Q: What is the target?

A: It is RaiA, a bacterial ribosome-associated translation inhibitor, and the binder is an antibody Fv. The structures and binding effects discussed here are all computed, not measured.

Q: Here are the sequences, numbered sequentially along each chain.

Target: MEMRISARHFELDSAIKSYAEKRLGDIDKYFNRITDAELILTKENYRYTAELILSVPQRKLMAKATDDELTVALDMLSTKIEAQLSKFKEKLKNHRP

Starting antibody: VH: EVKLEESGGGLVQPGGSMKLSCAASGFDFSLYRMDWVRQSPEKGLEWVAEINSALVGGAIHYAESVKGRFTVSRDDSKSSVYLQMNSLRAEDTGIYYCSGRSLGYWGQGTLVTVSA VL: QVVLTQSPGIMSASPGEKVTITCSASSSLNRIYWFQQKPGTSPKLWIYSTSNLFSGVPARFRGSGSGTSYSLTISRMEAEDAATYYCQQSSYMPLTFGGGTKLEIK

In silico complex, binder last:
């Protein structure tokens, strides 16, 4: 699936887009029913916040990470969303025989 | 395995110059900010300088105490960061650490002694 | 610049005792970092973004706080926890560290 990436208060460069896609692009391996993905990157003062909103069946999953280095915030975000997707996937297994 | 290895420390007289090097391996060096941090009994841990990844514009910042005397640089092709130190003072004495990824990785440090 | 004041400067704790180290900031922060250092070694990142344990850090450690007041807590002191702990902020330039808290085992 294709992830929409937006940046607030700084310029969204193609290298940043490439890194985000490299770091977060494998989420389809965890769950193939993701219908929409939005990544919002925000710079305020000496910090970056990365927020990922995923549309999955019947709800949205959200994860957020903050660091003074954008690439580290994205790394943290990847770990958090993978954990949430794993938990959601287990619930769906138990819902259908 | 992440490794950071500082080198270039030693004894130098006040007013002298010295260049520290830090070689990194085990992580994608070019994607991360690199920092120099020093430690002395008198001042504890003191941040010295940062050099950001080219990915986010490569900005460089210095502690006020070293501004105009120290120059940080990086060579991503060699996975290395450098600290050129000029006009050294006794108060610059300490262990100099190279650190990466938001101070998440640290080398073992190299001792710089500025003494007459 | 932001001054980080750690308390206490030195403390001792018996095995199994709960330990709390505090870090007070001169300006409101949105996150803080903790480092552990043993003699003869470099600092190690211990807790990042206030409350997240770095890889390999025992679960008995906990970070908490907001604004100008932050703490590191060890639920049950172990001998290997004896070290100096530093807090650090990077919400504002320049990056600054606290003066450290030396934690000894007794």

What is the site like?

A: It spans helices, strands and loops. The target's helices present A15, I16 and Y19, along with T71, V72, D75 and M76. Nearby lie its acidic run of D67, D68 and E69, and a stretch carrying N45, Y46 and R47. The starting antibody is our running best, and each variant is built on and compared with whichever design holds that place.

Q: Suppose heavy-chain S102->Y were introduced. What would happen to binding?

A: It would probably weaken greatly. In CDR-H3, this serine hydrogen-bonds to the target's D67, D68 and E69, and its backbone also bonds to E69. With tyrosine, the antibody cannot be placed reliably on the target. The ring is plausibly too bulky for a space that suits a small hydroxyl side chain.

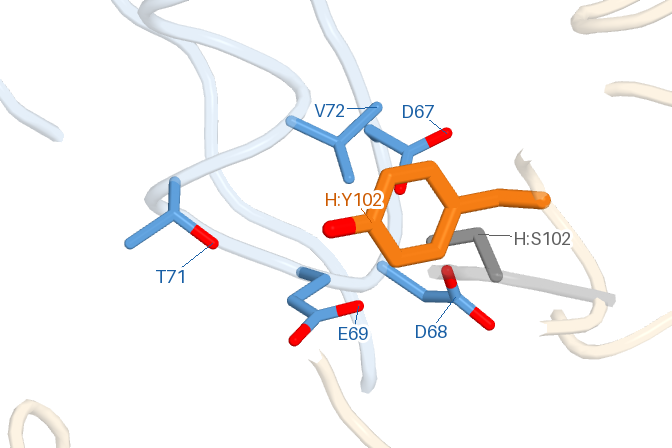
Heavy-chain S102->Y is laid onto the earlier pose, with the old side chain gray, the new one orange, and target D67, D68, E69, T71 and V72 blue. Dashes in these pictures mark polar contacts in a single prediction; the text follows the consensus of the predictions, so the two can differ.

Q: True or false: heavy-chain S102->D would cost the antibody some binding.

A: True, much of the predicted binding is lost, and again no dependable complex emerges. Aspartate is far smaller than tyrosine, so bulk is unlikely to be the only constraint. It probably suffers repulsion from the acidic run, to which serine can donate a hydrogen bond.

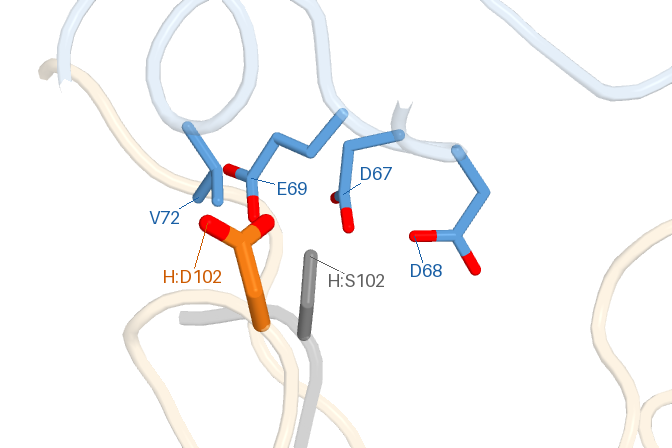
Heavy-chain S102->D is overlaid on the earlier pose beside target D67, D68, E69 and V72.

Q: True or false: light-chain M93->L strengthens binding.

A: False; predicted binding is essentially unchanged, so methionine stays. Both side chains rest against the target's Y46 from CDR-L3, which suggests that either flexible or branched hydrophobic bulk can cover that ring.

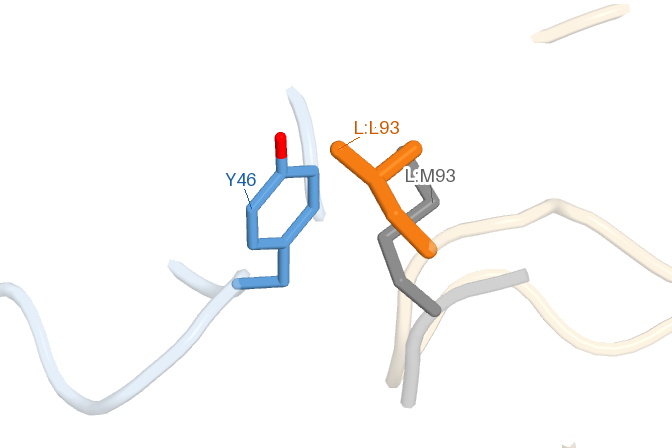
Light-chain M93->L is shown with target Y46.

Q: Does binding rise after light-chain S91->D?

A: No, it is predicted to stay about flat, and the swap is not kept. Like serine, aspartate at this CDR-L3 position only grazes the target's N45 and Y46. Light-chain R31 gains a contact with target R47, without evident benefit.

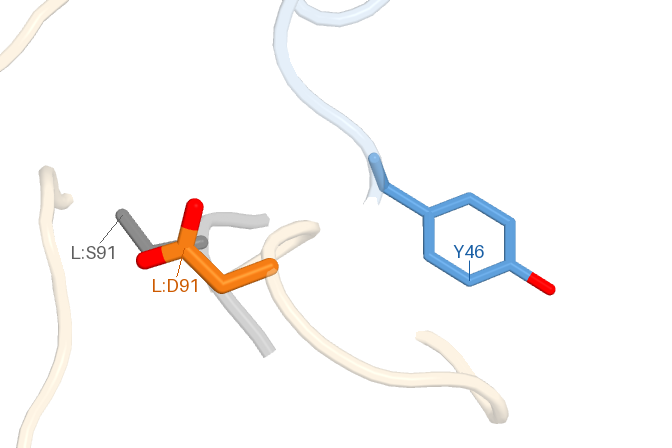
Light-chain S91->D is shown near target Y46.

Q: Would you classify heavy-chain Y32->T plus R101->W as affinity-enhancing, affinity-reducing or neutral?

A: Affinity-reducing, by prediction. In the running best, heavy-chain Y32 in CDR-H1 lies against target E69, T71 and V72 and hydrogen-bonds to D75. Heavy-chain R101 in CDR-H3 touches the same V72 and forms a salt bridge with D75. The variant's placement is uncertain. Replacing both partners of D75 may be the trouble, but the blame cannot be divided between the swaps.

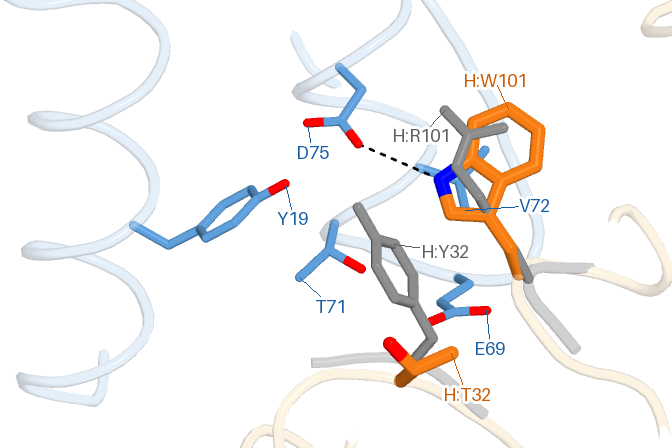
Heavy-chain Y32->T and R101->W appear with target Y19, E69, T71, V72 and D75.

Q: Suppose heavy-chain R101->S were made alone. What would happen?

A: Binding would probably weaken sharply, and no trustworthy bound arrangement is found. Serine has neither the charge to pair with target D75 nor, presumably, the reach to cover V72. The running best remains the starting antibody.

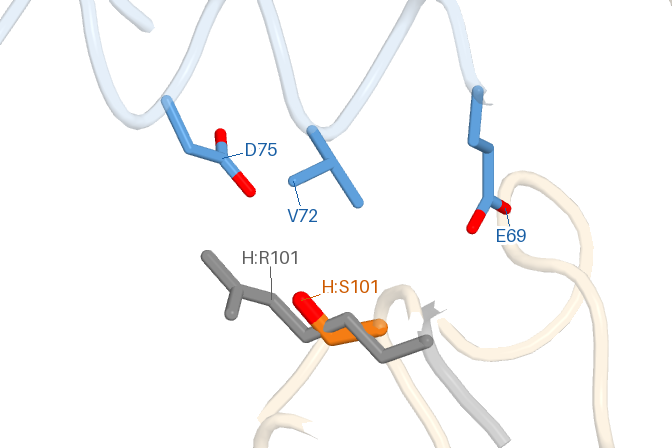
Heavy-chain R101->S is shown with target E69, V72 and D75.

Q: True or false: light-chain Y48->F would cost some binding.

A: False; binding is expected to hold at about the same level. This framework residue meets target M76 with either ring, so the hydroxyl seems dispensable. With nothing gained, tyrosine stays.

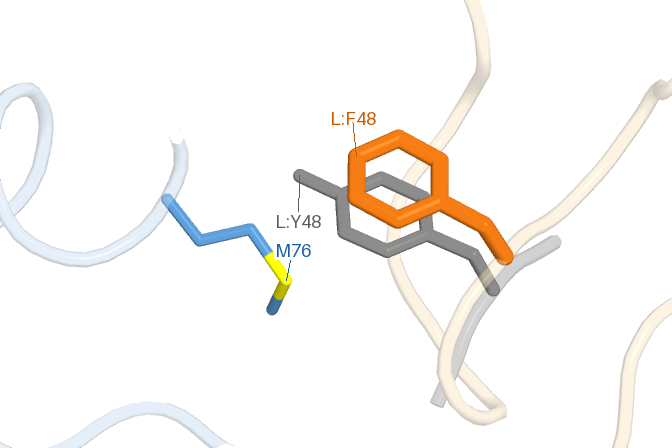
Light-chain Y48->F is shown beside target M76.

Q: True or false: light-chain S49->R strengthens binding.

A: False; modelled binding gets weaker. This CDR-L2 serine just brushes target T66, D67 and M76. Arginine might seem a good partner for D67, but the variant has no well-defined binding position. Crowding is possible, though there are no reliable new contacts to confirm it.

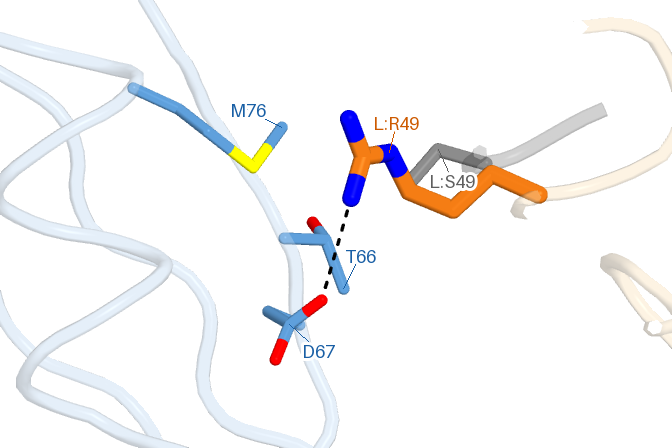
Light-chain S49->R appears with target T66, D67 and M76.

Q: Can you determine whether binding rises after light-chain R31->D?

A: Yes, it rises in the prediction, and this variant becomes the running best. The CDR-L1 arginine hydrogen-bonds to the backbone of target Y46, whereas aspartate forms a salt bridge with target R47. Replacing a like charge near R47 with an opposite one is the likely benefit. Light-chain S90 also gains a hydrogen bond to R47, and heavy-chain R101 settles against target D75.

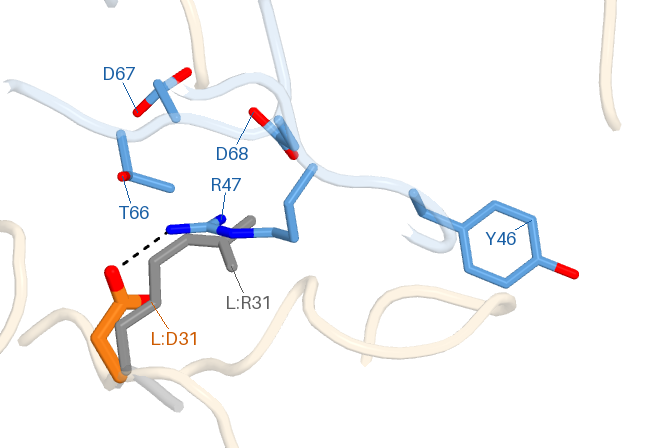
Light-chain R31->D is shown with target Y46, R47, T66, D67 and D68.

Q: How would you classify the effect on affinity of heavy-chain Y32->D together with R33->S?

A: Strongly affinity-reducing, as computed. In the running best, heavy-chain Y32 hydrogen-bonds to target Y19 and D75 while covering E69, T71 and V72. Its neighbor R33 forms a salt bridge with target D68, leans on E69 and bonds to it through the backbone. The variant yields no convincing complex. Removing a ring and a positive charge while adding an acid seems poorly suited to this acidic surface.

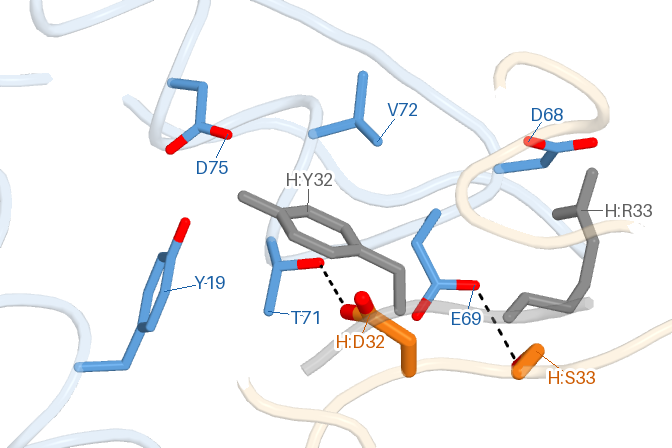
Heavy-chain Y32->D and R33->S appear with target Y19, D68, E69, T71, V72 and D75.

Q: Suppose only heavy-chain Y32->D were introduced. What then?

A: Binding would probably still weaken greatly, with the antibody's position again unresolved. This swap is therefore damaging even with heavy-chain R33 intact, and the cost of losing that arginine remains unknown. Aspartate likely fails both by removing the aromatic surface and by bringing negative charge near target E69 and D75.

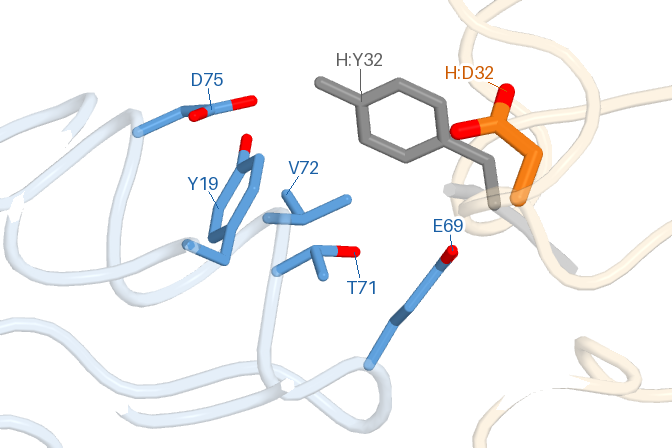
Heavy-chain Y32->D is laid onto the earlier pose among target Y19, E69, T71, V72 and D75.

Q: True or false: heavy-chain A54->K with light-chain M93->L would cost some binding.

A: False; the variant gains predicted binding, and both swaps join the running best. Neither alanine nor lysine at this CDR-H2 position keeps a lasting contact with the target, and the leucine sits against target Y46 as methionine does. Elsewhere, heavy-chain E50 gains a hydrogen bond to Y46, and light-chain N30 and Y33 gain contacts with target R47.

The leucine swap alone is neutral in the starting antibody, which hints at a role for lysine, perhaps through distant attraction to the acidic site. But lysine is not tested alone and the background has changed, so the credit stays with the pair.

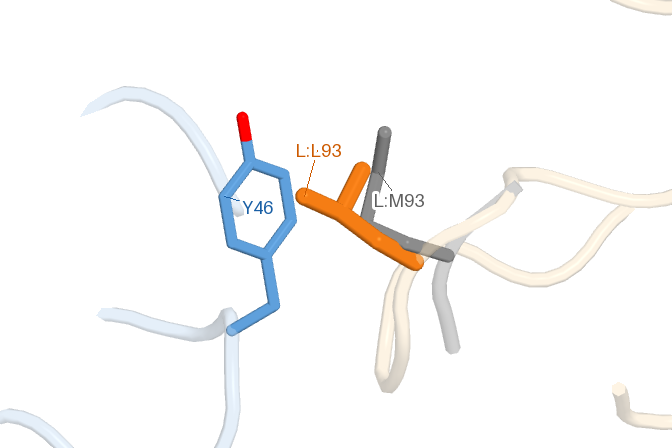
Light-chain M93->L is shown next to target Y46.

Q: True or false: heavy-chain G104->A strengthens binding.

A: True, computed binding improves, and the swap is carried forward. Neither residue at this CDR-H3 position consistently touches the target, so direct contacts do not explain the gain. Heavy-chain E50 does come to lie against target Y46. Alanine allows fewer backbone shapes than glycine and may steady the loop, but that is conjecture.

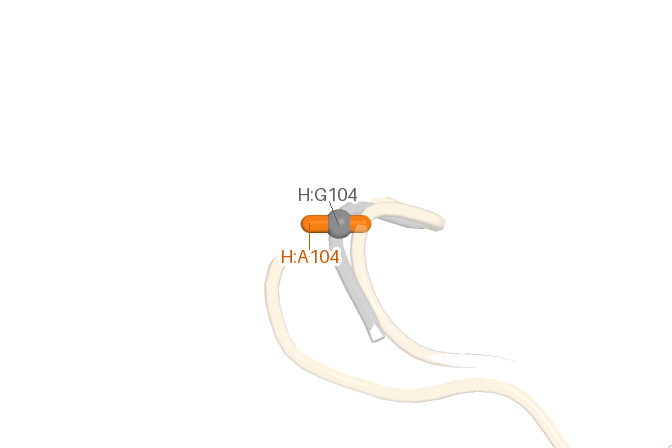
Heavy-chain G104->A is shown with no target residue close enough to draw.

Q: Does binding rise after heavy-chain Y32->F combined with light-chain Y48->F?

A: No, it is predicted to fall. Heavy-chain F32 still covers target E69, T71 and V72, but loses both the hydrogen bond and the close contact with D75. Light-chain F48 now only skims target M76. Heavy-chain E50 also loses its snug fit against target Y46, and light-chain S90 its bond to target R47. Since the light-chain swap alone is neutral in the starting antibody, the missing heavy-chain hydroxyl is the likelier cause, though this variant does not isolate it.

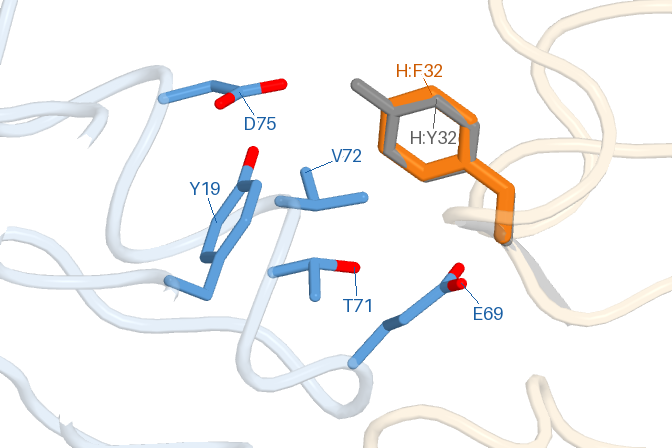
Heavy-chain Y32->F appears with target Y19, E69, T71, V72 and D75.

Q: Is heavy-chain Y32->L affinity-enhancing, affinity-reducing or neutral?

A: Affinity-reducing, by a large predicted margin. Leucine keeps contact with target E69 but lets go of T71, V72 and D75. Heavy-chain R33 and S102 each lose an interaction with E69, and heavy-chain L55 loses its contact with target Y19. Hydrophobicity alone apparently cannot replace tyrosine's flat ring and polar tip.

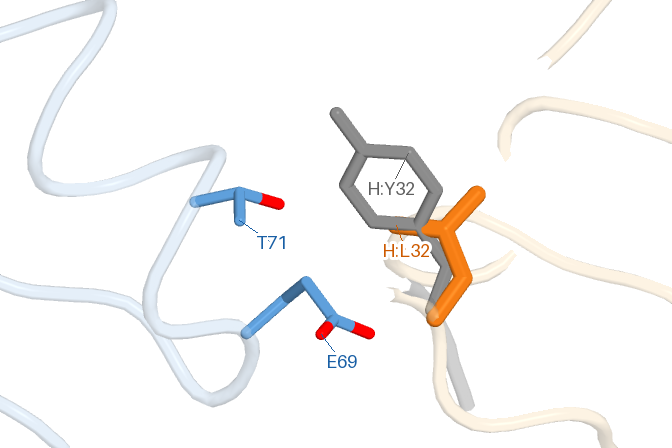
Heavy-chain Y32->L is shown with target E69 and T71, the old binder laid onto the new pose.

Q: Which design comes out best overall?

A: The one carrying heavy-chain A54->K and G104->A with light-chain R31->D and M93->L. It is predicted to bind far better than the start, and its interface is modelled with confidence.

Final antibody: VH: EVKLEESGGGLVQPGGSMKLSCAASGFDFSLYRMDWVRQSPEKGLEWVAEINSKLVGGAIHYAESVKGRFTVSRDDSKSSVYLQMNSLRAEDTGIYYCSGRSLAYWGQGTLVTVSA VL: QVVLTQSPGIMSASPGEKVTITCSASSSLNDIYWFQQKPGTSPKLWIYSTSNLFSGVPARFRGSGSGTSYSLTISRMEAEDAATYYCQQSSYLPLTFGGGTKLEIK

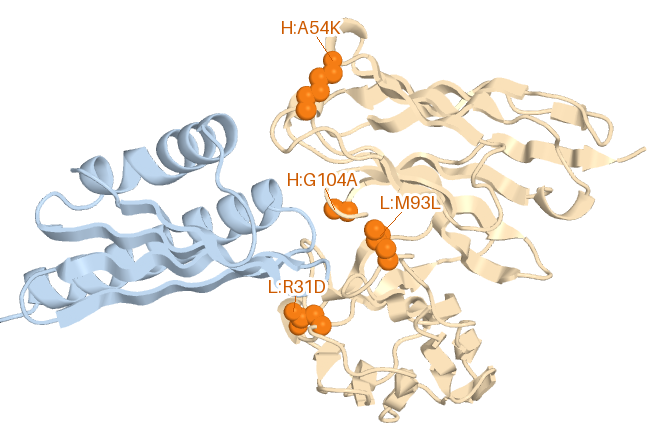
The whole final complex has the target in pale blue and the binder in pale orange, with side chains that differ from the start as orange spheres.

Q: So what does this target want from a binder?

A: The predictions favor a heavy-chain core of tyrosine at 32, reaching across the target's helix to D75, arginine at 101 to pair with that same acid, and a small, neutral serine at 102 facing the acidic run. Heavy-chain R33 adds a salt bridge to target D68, though its separate worth is untested.

On the light chain, they favor aspartate at 31 opposite target R47. Methionine or leucine at light-chain 93 can cover target Y46, and an aromatic ring at light-chain 48 meets target M76, with tyrosine the safer choice. Away from direct contact, they favor heavy-chain A104, and heavy-chain K54 in company with light-chain L93.

They argue against a bulky ring or an acid at heavy-chain 102, replacing heavy-chain Y32 or R101, and arginine at light-chain 49. Charge seems best matched locally: aspartate is predicted to help beside the target's arginine and to hurt badly at the two core positions tried among its acids.